The target is a DUF6985 domain-containing protein from an unclassified Methylomonas, possibly one domain of it: MLEINQIRVDDDVLSSVINETFLSDSKKIDIFIEAERFDNIDAEVSRFLDAVNYFISHKEGIEKLVIDKAFEYYCDNVLTKKLLYEQVFEITIDPLSLAEEVGRLIRLVKIYIDLETDCPSNMGLSFDCYWDPEHGLGIKLRNLNECEIGGRYCFSIKSHE

The starting binder is a 121-residue nanobody: QVQLVESGGRLVQTGGSLRLSCAASGDTFNINFTGWFRQAPGKEREFVAAIDLDDGYTYYADSVAGRFTISRDNAKNTVALQMNSLKPEDTAIYYCAAEVPEDDGEVTVYWGQGTQVTVSS

Modelled complex:
């Protein structure tokens, strides 16, 4: 669980780093977390803690949603653009037999928290991904059943919903 | 089913600028991306720039990054390549390509006939 003294407060952002497994049973990774400030430090810190601790407590559910959505995106948007990805990045784009296999193609790097809402499940997840190292993959989480998908910065600090 | 026509290739001086255009016609609704490739005499065709027509993301080969800009005009079904700071090594036939997903999960790639760009010293 994240504690208040682990939150860095700057003029424009709150930030922290957690060390957790994500889409892997064995290796912990550093996950960078930040949120754009809005002008109420006490509420900001409280909401930041709530969101980070929500992520840690619901990690398994978030992983399942991420896998389902990333696999859907891969099939609909990556496999259908083989020439683009293979020629631009000199890689091979293959079908996946199981949805879980997409988890090896992405790596969570950063979480963006929306401090203007009192909803700890509202967060943007930013991933590096195998098929597009330039643009990555982004997933905006509303709750354990609803999300949006786009590029790694689509749900950055400037997303206020 | 898709026809691609390039235009704009010509002779230019080193350091000059040139704009290529690729016009798409036919069954254009399902084009997922449009890209530019080039082939110099005796060399293999190489990637230059691409635009993903679903999200608007652009991609550039390292050799042209910062000098070339790809853009689109959806109203005219055209994609343009603005080429600045041209070098003799940019001399090539430039081909427009588009990728269309098919019903069976395969993709079909369409190529234009090419437009010659020559950069003199």
């Amino acid at each position: 669980m994240l504690e208040i003294n682990q939150i860095r407060v700057d003029d424009d952002v709150l930030s922290s780093v957690i060390n957790e497994t994500f889409l892997s049973d064995s290796k912990k990774i550093d996950i960078f977390i930040e949120a754009e400030r809005f002008d109420n430090i006490d509420a900001e810190v409280s909401r930041f803690l709530d969101a980070v601790n929500y992520f840690i407590s619901h990690k398994e559910g978030i992983e399942k949603l991420v896998i389902d959505k990333a696999f859907e995106y891969y099939c609909d948007n990556v496999l259908t653009k083989k020439l683009l990805y293979e020629q631009v990045f000199e890689i091979t784009i293959d079908p996946l037999s199981l949805a879980e296999e997409v988890g090896r193609l992405i790596r969570l790097v950063k979480i963006y928290i929306d401090l203007e809402t009192d909803c700890p499940s509202n967060m943007g997840l930013s991933f590096d991904c195998y098929w597009d190292p330039e643009h990555g993959l982004g997933i905006k989480l509303r709750n354990l059943n609803e999300c949006e998908i786009g590029g790694r910065y689509c749900f950055s600090i400037k997303s206020h919903e | 089913q898709v026809q691609l026509v390039e235009s704009g290739g010509r002779l230019v001086q080193t350091g000059g600028s040139l704009r290529l255009s690729c016009a798409a016609s036919g069954d254009t609704f399902n084009i997922n991306f449009t890209g530019w490739f080039r082939q110099a005499p005796g060399k293999e065709r190489e990637f230059v720039a691409a635009i993903d027509l679903d999200d608007g993301y652009t991609y550039y080969a390292d050799s042209v990054a910062g000098r070339f800009t790809i853009s689109r005009d959806n109203a005219k079904n055209t994609v343009a390549l603005q080429m600045n700071s041209l070098k003799p090594e940019d001399t090539a036939i430039y081909y427009c390509a588009a990728e269309v997903p098919e019903d069976d999960g395969e993709v079909t790639v369409y190529w234009g006939q090419g437009t010659q760009v020559t950069v003199s010293s």

The site combines a mostly helical stretch of the target, Thr80 to Phe89, with its loop residues Asp132, His135 and Gly151. The binder meets it with all three CDR loops and framework residues Phe37 and Phe47. Numbering runs sequentially along each chain, without an antibody scheme. All structures and binding effects here are predicted, not measured. Each step is compared with the parent sequence, the best design up to that point.

The first swap is Pro101Thr, in CDR3, where the proline rests against target Thr80. Basically, it leaves predicted binding where it was, and the parent sequence stays. The threonine only grazes Thr80, which suggests that the proline's contact contributes little.

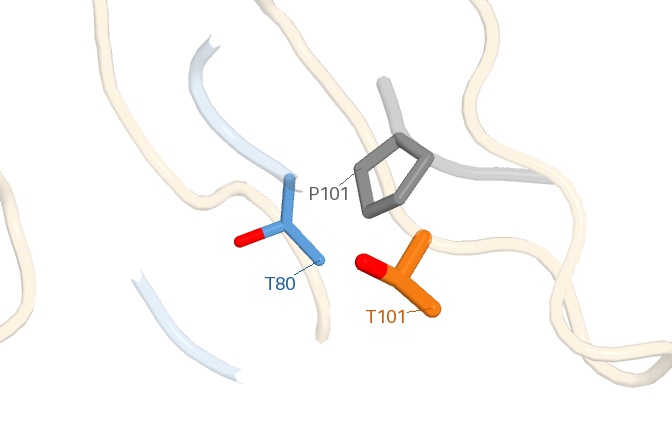
Pro101Thr beside target Thr80, with the old side chain gray, the new one orange and target residues blue. In every panel, a dashed line is a polar contact in that particular model; the discussion ignores those that don't recur across predictions.

Val109Leu lengthens a CDR3 side chain that lies against target Leu83. With this swap, the binder is predicted to bind more strongly, so it is carried forward. The leucine meets target Leu84 instead. Binder Phe37 also gains Leu84 as Tyr59 loses it, and Phe33 trades target Leu83 for Lys81 and Tyr85. The extra reach probably improves hydrophobic packing around Leu84.

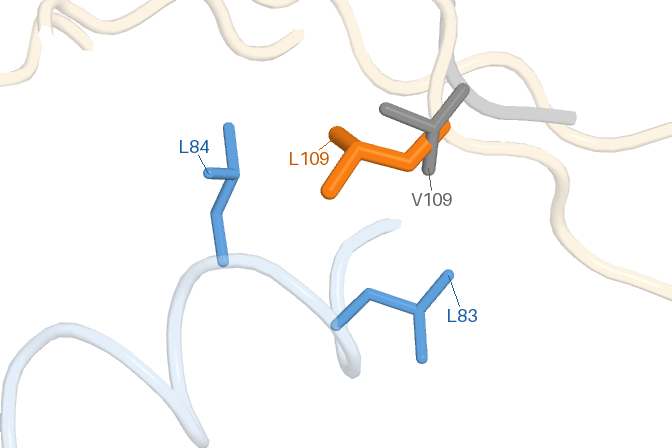
Val109Leu with target Leu83 and Leu84.

The next step pairs Phe33Tyr in CDR1 with Tyr57Phe in CDR2. Phe33 touches target Lys81, Leu84 and Tyr85, while Tyr57 sits against target His135 and Gly151 and hydrogen-bonds to the Gly151 backbone. As for this pair, the binder ends up with weaker predicted binding, and neither swap is kept. Tyr33 retains only Leu84. Phe57 keeps its packing but has no hydroxyl for the hydrogen bond, and binder Glu99 loses backbone hydrogen bonds to the target. Either swap could be responsible.

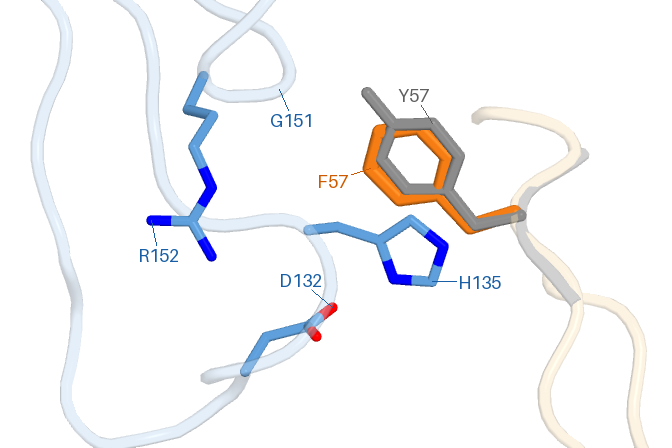
Tyr57Phe near target Asp132, His135 and Gly151.

Phe33Glu replaces the same ring with an acid, while Pro101Leu changes the residue beside target Thr80. If you make both swaps, predicted binding drops steeply, and the parent sequence stands. No reliable bound structure emerges. A charge beside target Leu84 may be costly, but this step cannot separate the swaps.

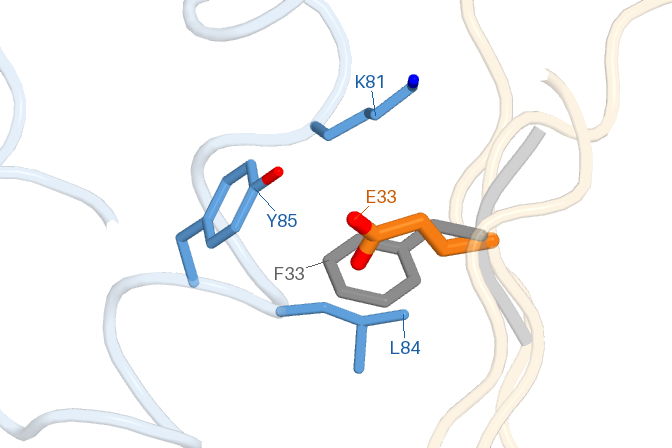
Phe33Glu with target Lys81, Leu84 and Tyr85.

Asn32Asp alters a CDR1 contact with target Lys81. It comes with Tyr59Asp, in CDR2, where the tyrosine touches target Val88, Phe89 and His135 and hydrogen-bonds to Asp132. Basically, the pair pushes predicted binding far downward and is discarded. The binder's placement becomes uncertain. Losing the ring and putting an acid near the target's acidic Asp132 is a plausible cause, although Asp32 may contribute.

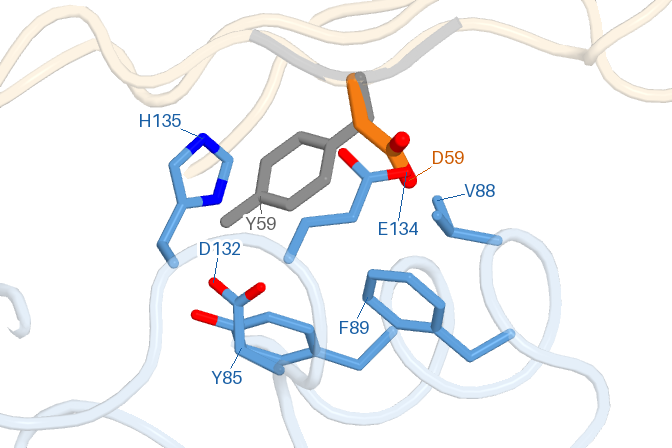
Tyr59Asp, overlaid on the parent sequence's pose, near target Val88, Phe89, Asp132 and His135.

The following step combines Phe33Asp, Gly35Leu and Asp52Pro. Phe33 lies against target Lys81, Leu84 and Tyr85, Gly35 in CDR1 has no lasting contact, and Asp52 in CDR2 forms a salt bridge with target Lys81. Edited this way, the binder is expected to bind about as strongly, so the parent sequence remains. Asp33 touches Leu84, Leu35 brushes it, and Pro52 meets both Lys81 and Leu84. The new nonpolar groups may offset the lost ring and salt bridge, so neither appears indispensable.

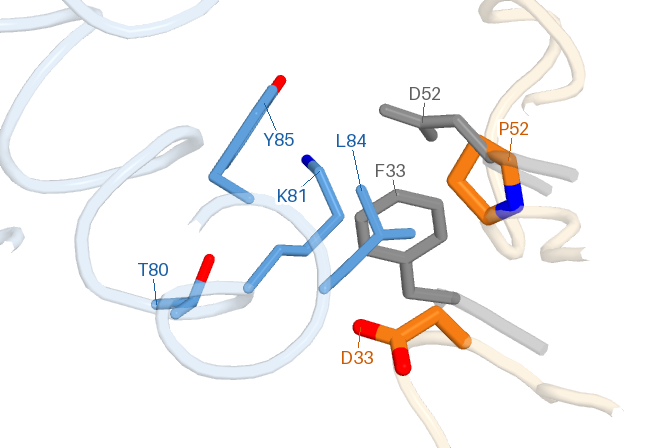
Phe33Asp and Asp52Pro with target Lys81, Leu84 and Tyr85.

Thr34His, Val107Ile and Leu109Ala come next. Thr34 in CDR1 grazes target Leu84, Val107 in CDR3 touches target Thr80 and Leu83, and Leu109 lies against Leu84. As for these swaps, the binder ends up binding worse in the prediction, and all are dropped. His34 makes no stable contact, Ile107 keeps only Thr80, and Ala109 just brushes Leu83. Binder Phe33 and Phe37 lose the contacts they gained with Val109Leu. This fits a preference for length at 109, without isolating it.

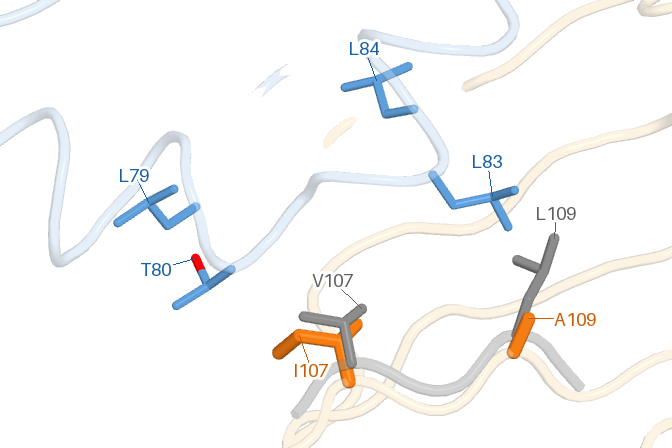
Val107Ile and Leu109Ala with target Thr80, Leu83 and Leu84.

Tyr57Arg replaces the ring that rests on target His135 and hydrogen-bonds to the backbone of target Gly151. If you make this swap, predicted binding stays put, as does the parent sequence. The arginine keeps His135, loses Gly151 and forms a salt bridge with target Asp132, while the backbone of binder Thr58 hydrogen-bonds to His135. One set of polar contacts seems to substitute for another.

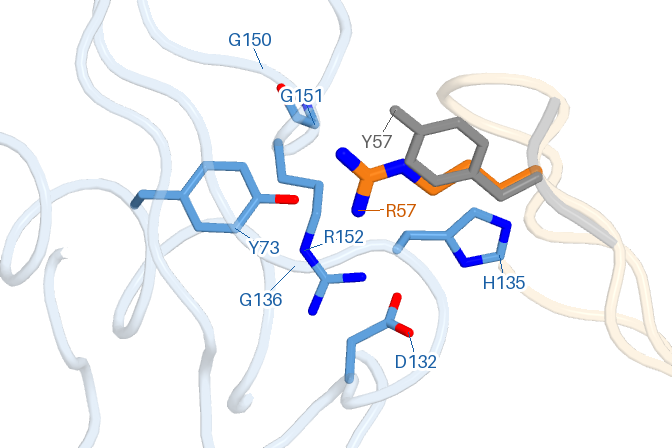
Tyr57Arg among target Asp132, His135 and Gly151.

Asp55Asn neutralizes a CDR2 residue that grazes target Tyr73, and Pro101Leu again replaces the proline beside target Thr80. Basically, the pair pushes predicted binding upward, and both swaps enter the parent sequence. Asn55 has no persistent contact and Leu101 still touches Thr80, so the contacts do not explain the gain. Since Leu101 is acceptable here, Glu33 becomes the likelier cause of the earlier loss with Phe33Glu and Pro101Leu.

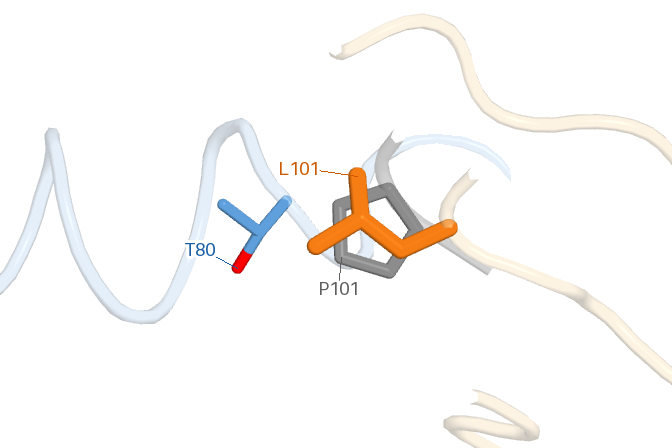
Pro101Leu beside target Thr80.

Phe29Asp, Asn32Leu and Glu99Leu are then made together. Phe29 in CDR1 has no regular target contact, and Asn32 touches target Lys81. Glu99 in CDR3 lies against target Lys81 and Leu83 and hydrogen-bonds to the backbone of Leu83 and Leu84. With these swaps, the binder is predicted to bind less strongly, and none is retained. Asp29 stays clear of the target and Leu32 adds Thr80, but Leu99 makes only glancing contacts. Binder Leu101 and Val107 also lose contacts, suggesting that CDR3 sits less snugly.

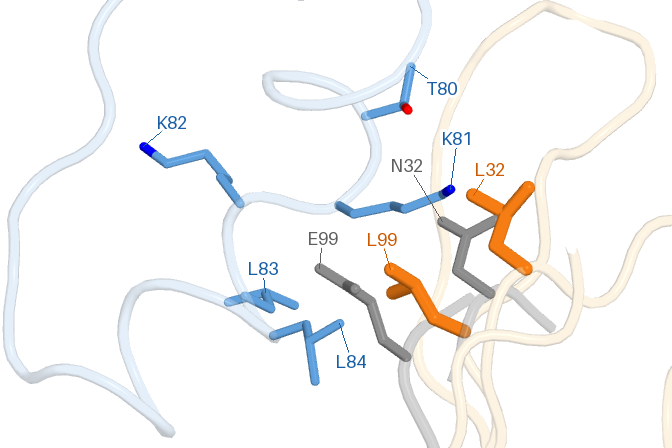
Glu99Leu and Asn32Leu along target Thr80 to Leu84.

Another step joins Asn32Leu, beside target Lys81, with Leu53Ser and Val107Pro. Leu53 in CDR2 makes no sustained target contact, whereas Val107 touches target Thr80, Lys82 and Leu83. As for this combination, the binder ends up with about the same predicted binding, and the parent sequence is unchanged. Leu32 again reaches Thr80, Ser53 remains out of contact, and Pro107 keeps the valine's partners. Proline, also compact and nonpolar, appears to do the same job.

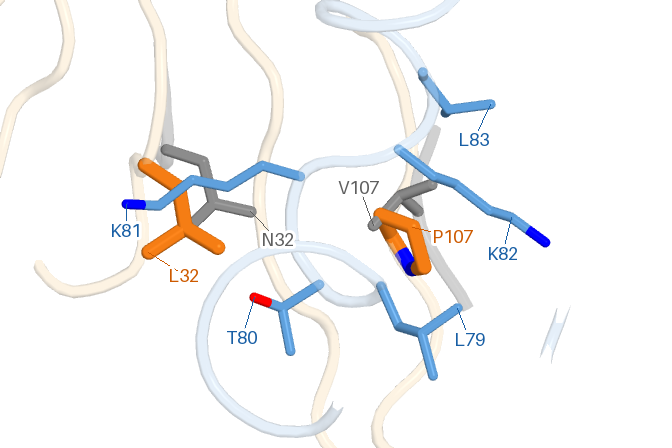
Val107Pro and Asn32Leu along target Thr80 to Leu83.

Phe33Leu shrinks a side chain that now touches only target Leu84, and Asp52Tyr replaces a salt-bridge partner of target Lys81. If you make these swaps, predicted binding falls sharply, so both are set aside. The complex cannot be modelled with confidence. Because Pro52 was tolerated in combination, the lost charge may not be the whole reason; tyrosine's bulk or the missing ring at 33 could matter.

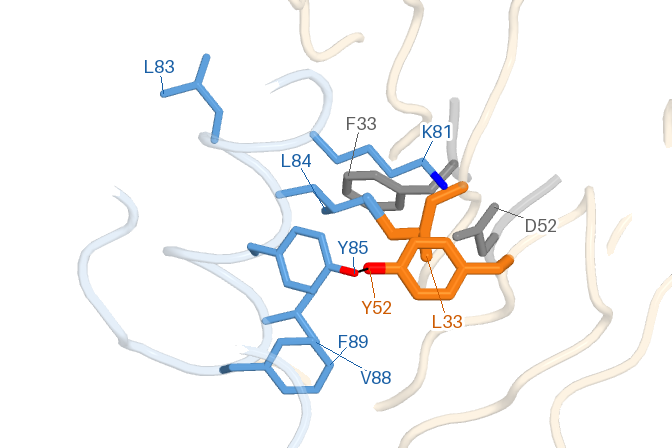
Asp52Tyr and Phe33Leu near target Lys81, Leu83 and Leu84.

Thr34Met in CDR1 and Asp103Ser in CDR3 change residues that have no consistent target contact in the parent sequence. Basically, they move predicted binding nowhere and are not kept. Met34 brushes target Leu84 and Ser103 stays out of contact, probably too small a change to matter.

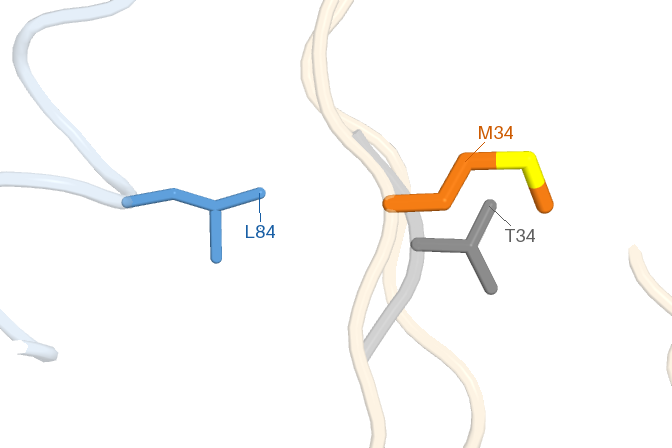
Thr34Met near target Leu84.

Phe33Tyr is now made alone, adding a hydroxyl to the ring against target Leu84. Edited in this way, the binder is expected to bind less strongly, and Phe33 stays. The tyrosine still touches Leu84, so no lost contact explains the result. Its hydroxyl may fit poorly at the tip of the ring, which could also account for part of the loss with Phe33Tyr and Tyr57Phe.

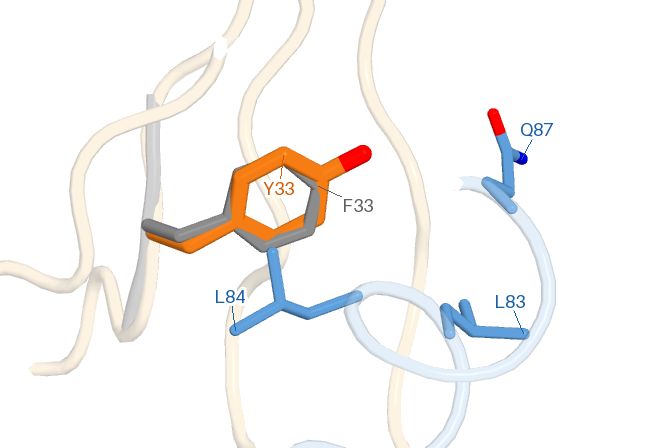
Phe33Tyr with target Leu83, Leu84 and Gln87.

Asp52His and Glu99Thr replace the acids that form a salt bridge with target Lys81 and hydrogen bonds with the backbone of target Leu83 and Leu84, respectively. As for this pair, the binder ends up with far weaker predicted binding, and the parent sequence holds. No dependable binding arrangement is found. Histidine, like tyrosine, may be too bulky at 52, but Thr99 could share the blame.

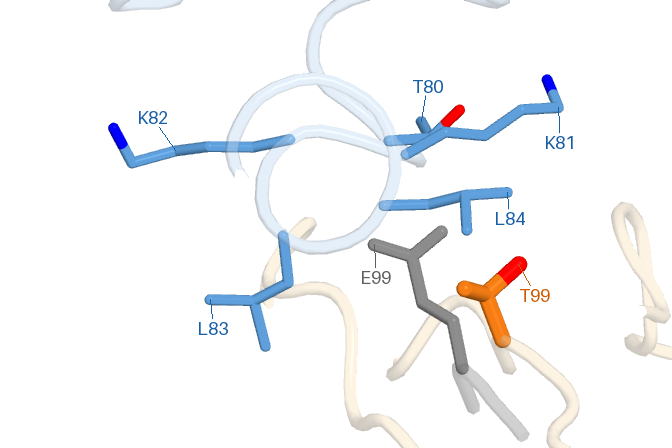
Glu99Thr along target Thr80 to Leu84.

Asn32Leu and Val107Pro return, this time with Glu99Gly. Asn32 touches target Lys81, Val107 touches target Thr80, Lys82 and Leu83, and Glu99 makes the backbone hydrogen bonds just described. If you make these swaps, predicted binding goes up, and all are carried forward. Leu32 spans Thr80 and Lys81, Pro107 rests on Lys82 and Leu83, and Gly99 has no lasting contact, while binder Phe33 gains Leu83. Leu32 and Pro107 gave no gain alongside Ser53, which points toward the glycine without isolating it. Removing the side chain may spare the cost of burying an acid and leave room that leucine or threonine would not.

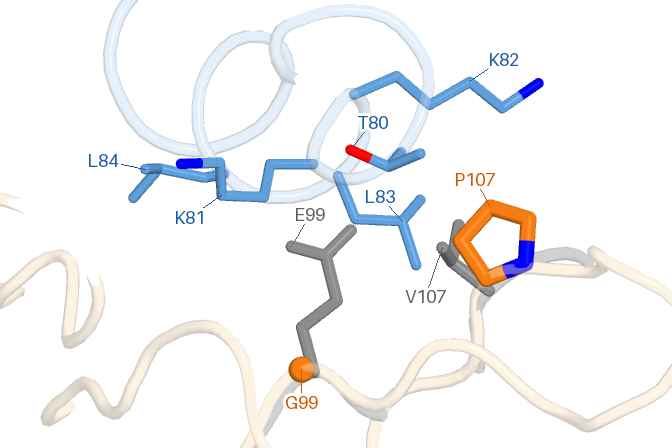
Val107Pro and Glu99Gly along target Thr80 to Leu84.

Asp52Met is paired with Pro107Glu. Asp52 touches target Leu84 and forms its salt bridge with Lys81, while Pro107 rests on target Lys82 and Leu83. Basically, the pair pushes predicted binding far downward and is rejected. Met52 keeps both neighbours but loses the salt bridge, and binder Leu32 loses target Thr80. Glu107 touches Thr80 through Leu83 and hydrogen-bonds to the backbone of Lys81, Lys82 and Leu83. These added bonds may not repay the burial of a charge or the larger, uncharged residue at 52.

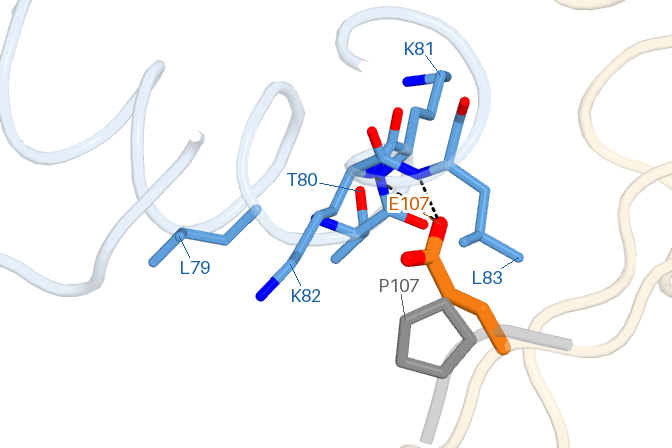
Pro107Glu along target Thr80 to Leu83.

The best design carries Asn32Leu, Asp55Asn, Glu99Gly, Pro101Leu, Val107Pro and Val109Leu. Its interface is modelled with confidence, and it is predicted to bind far better than the starting nanobody: QVQLVESGGRLVQTGGSLRLSCAASGDTFNILFTGWFRQAPGKEREFVAAIDLDNGYTYYADSVAGRFTISRDNAKNTVALQMNSLKPEDTAIYYCAAGVLEDDGEPTLYWGQGTQVTVSS

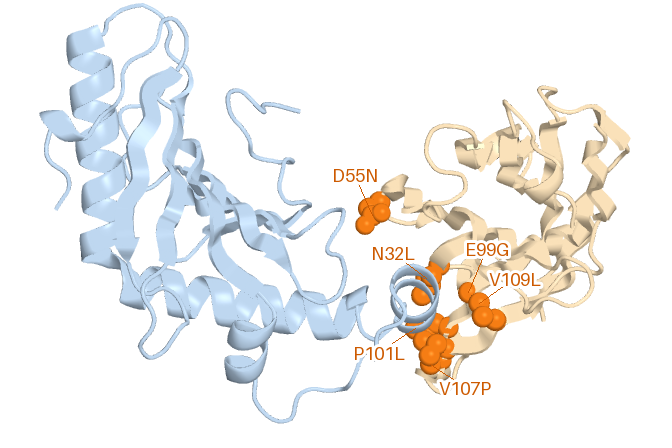
The final complex, with the target pale blue, the binder pale orange and the side chains that differ from the start as orange spheres.

The predictions favor nonpolar cover for the target's helical stretch. Binder Phe33 meets target Leu83 and Leu84, Leu32 and Leu101 meet Thr80, and compact Pro107 meets Lys82 and Leu83. Framework Phe37 and Phe47, never varied, rest on target Gln87 and Val88. Leucine is preferred to valine at 109, although it is no longer a main contact in the final model, and glycine suits 99 in combination with Leu32 and Pro107.

On the polar side, the favored binder offers Asp52 and Asp54 to target Lys81. Its Tyr59 covers target Leu84, Val88, Phe89 and His135 while hydrogen-bonding to Asp132, and position 57, beside His135, accepts tyrosine or arginine. The clearest swap to avoid is Phe33Tyr. Large residues at 52, aspartate at 59, alanine at 109 and glutamate at 33 or 107 are also suspect, though each was seen only alongside other swaps. Extra hydrogen bonds alone do not ensure better predicted binding at this site.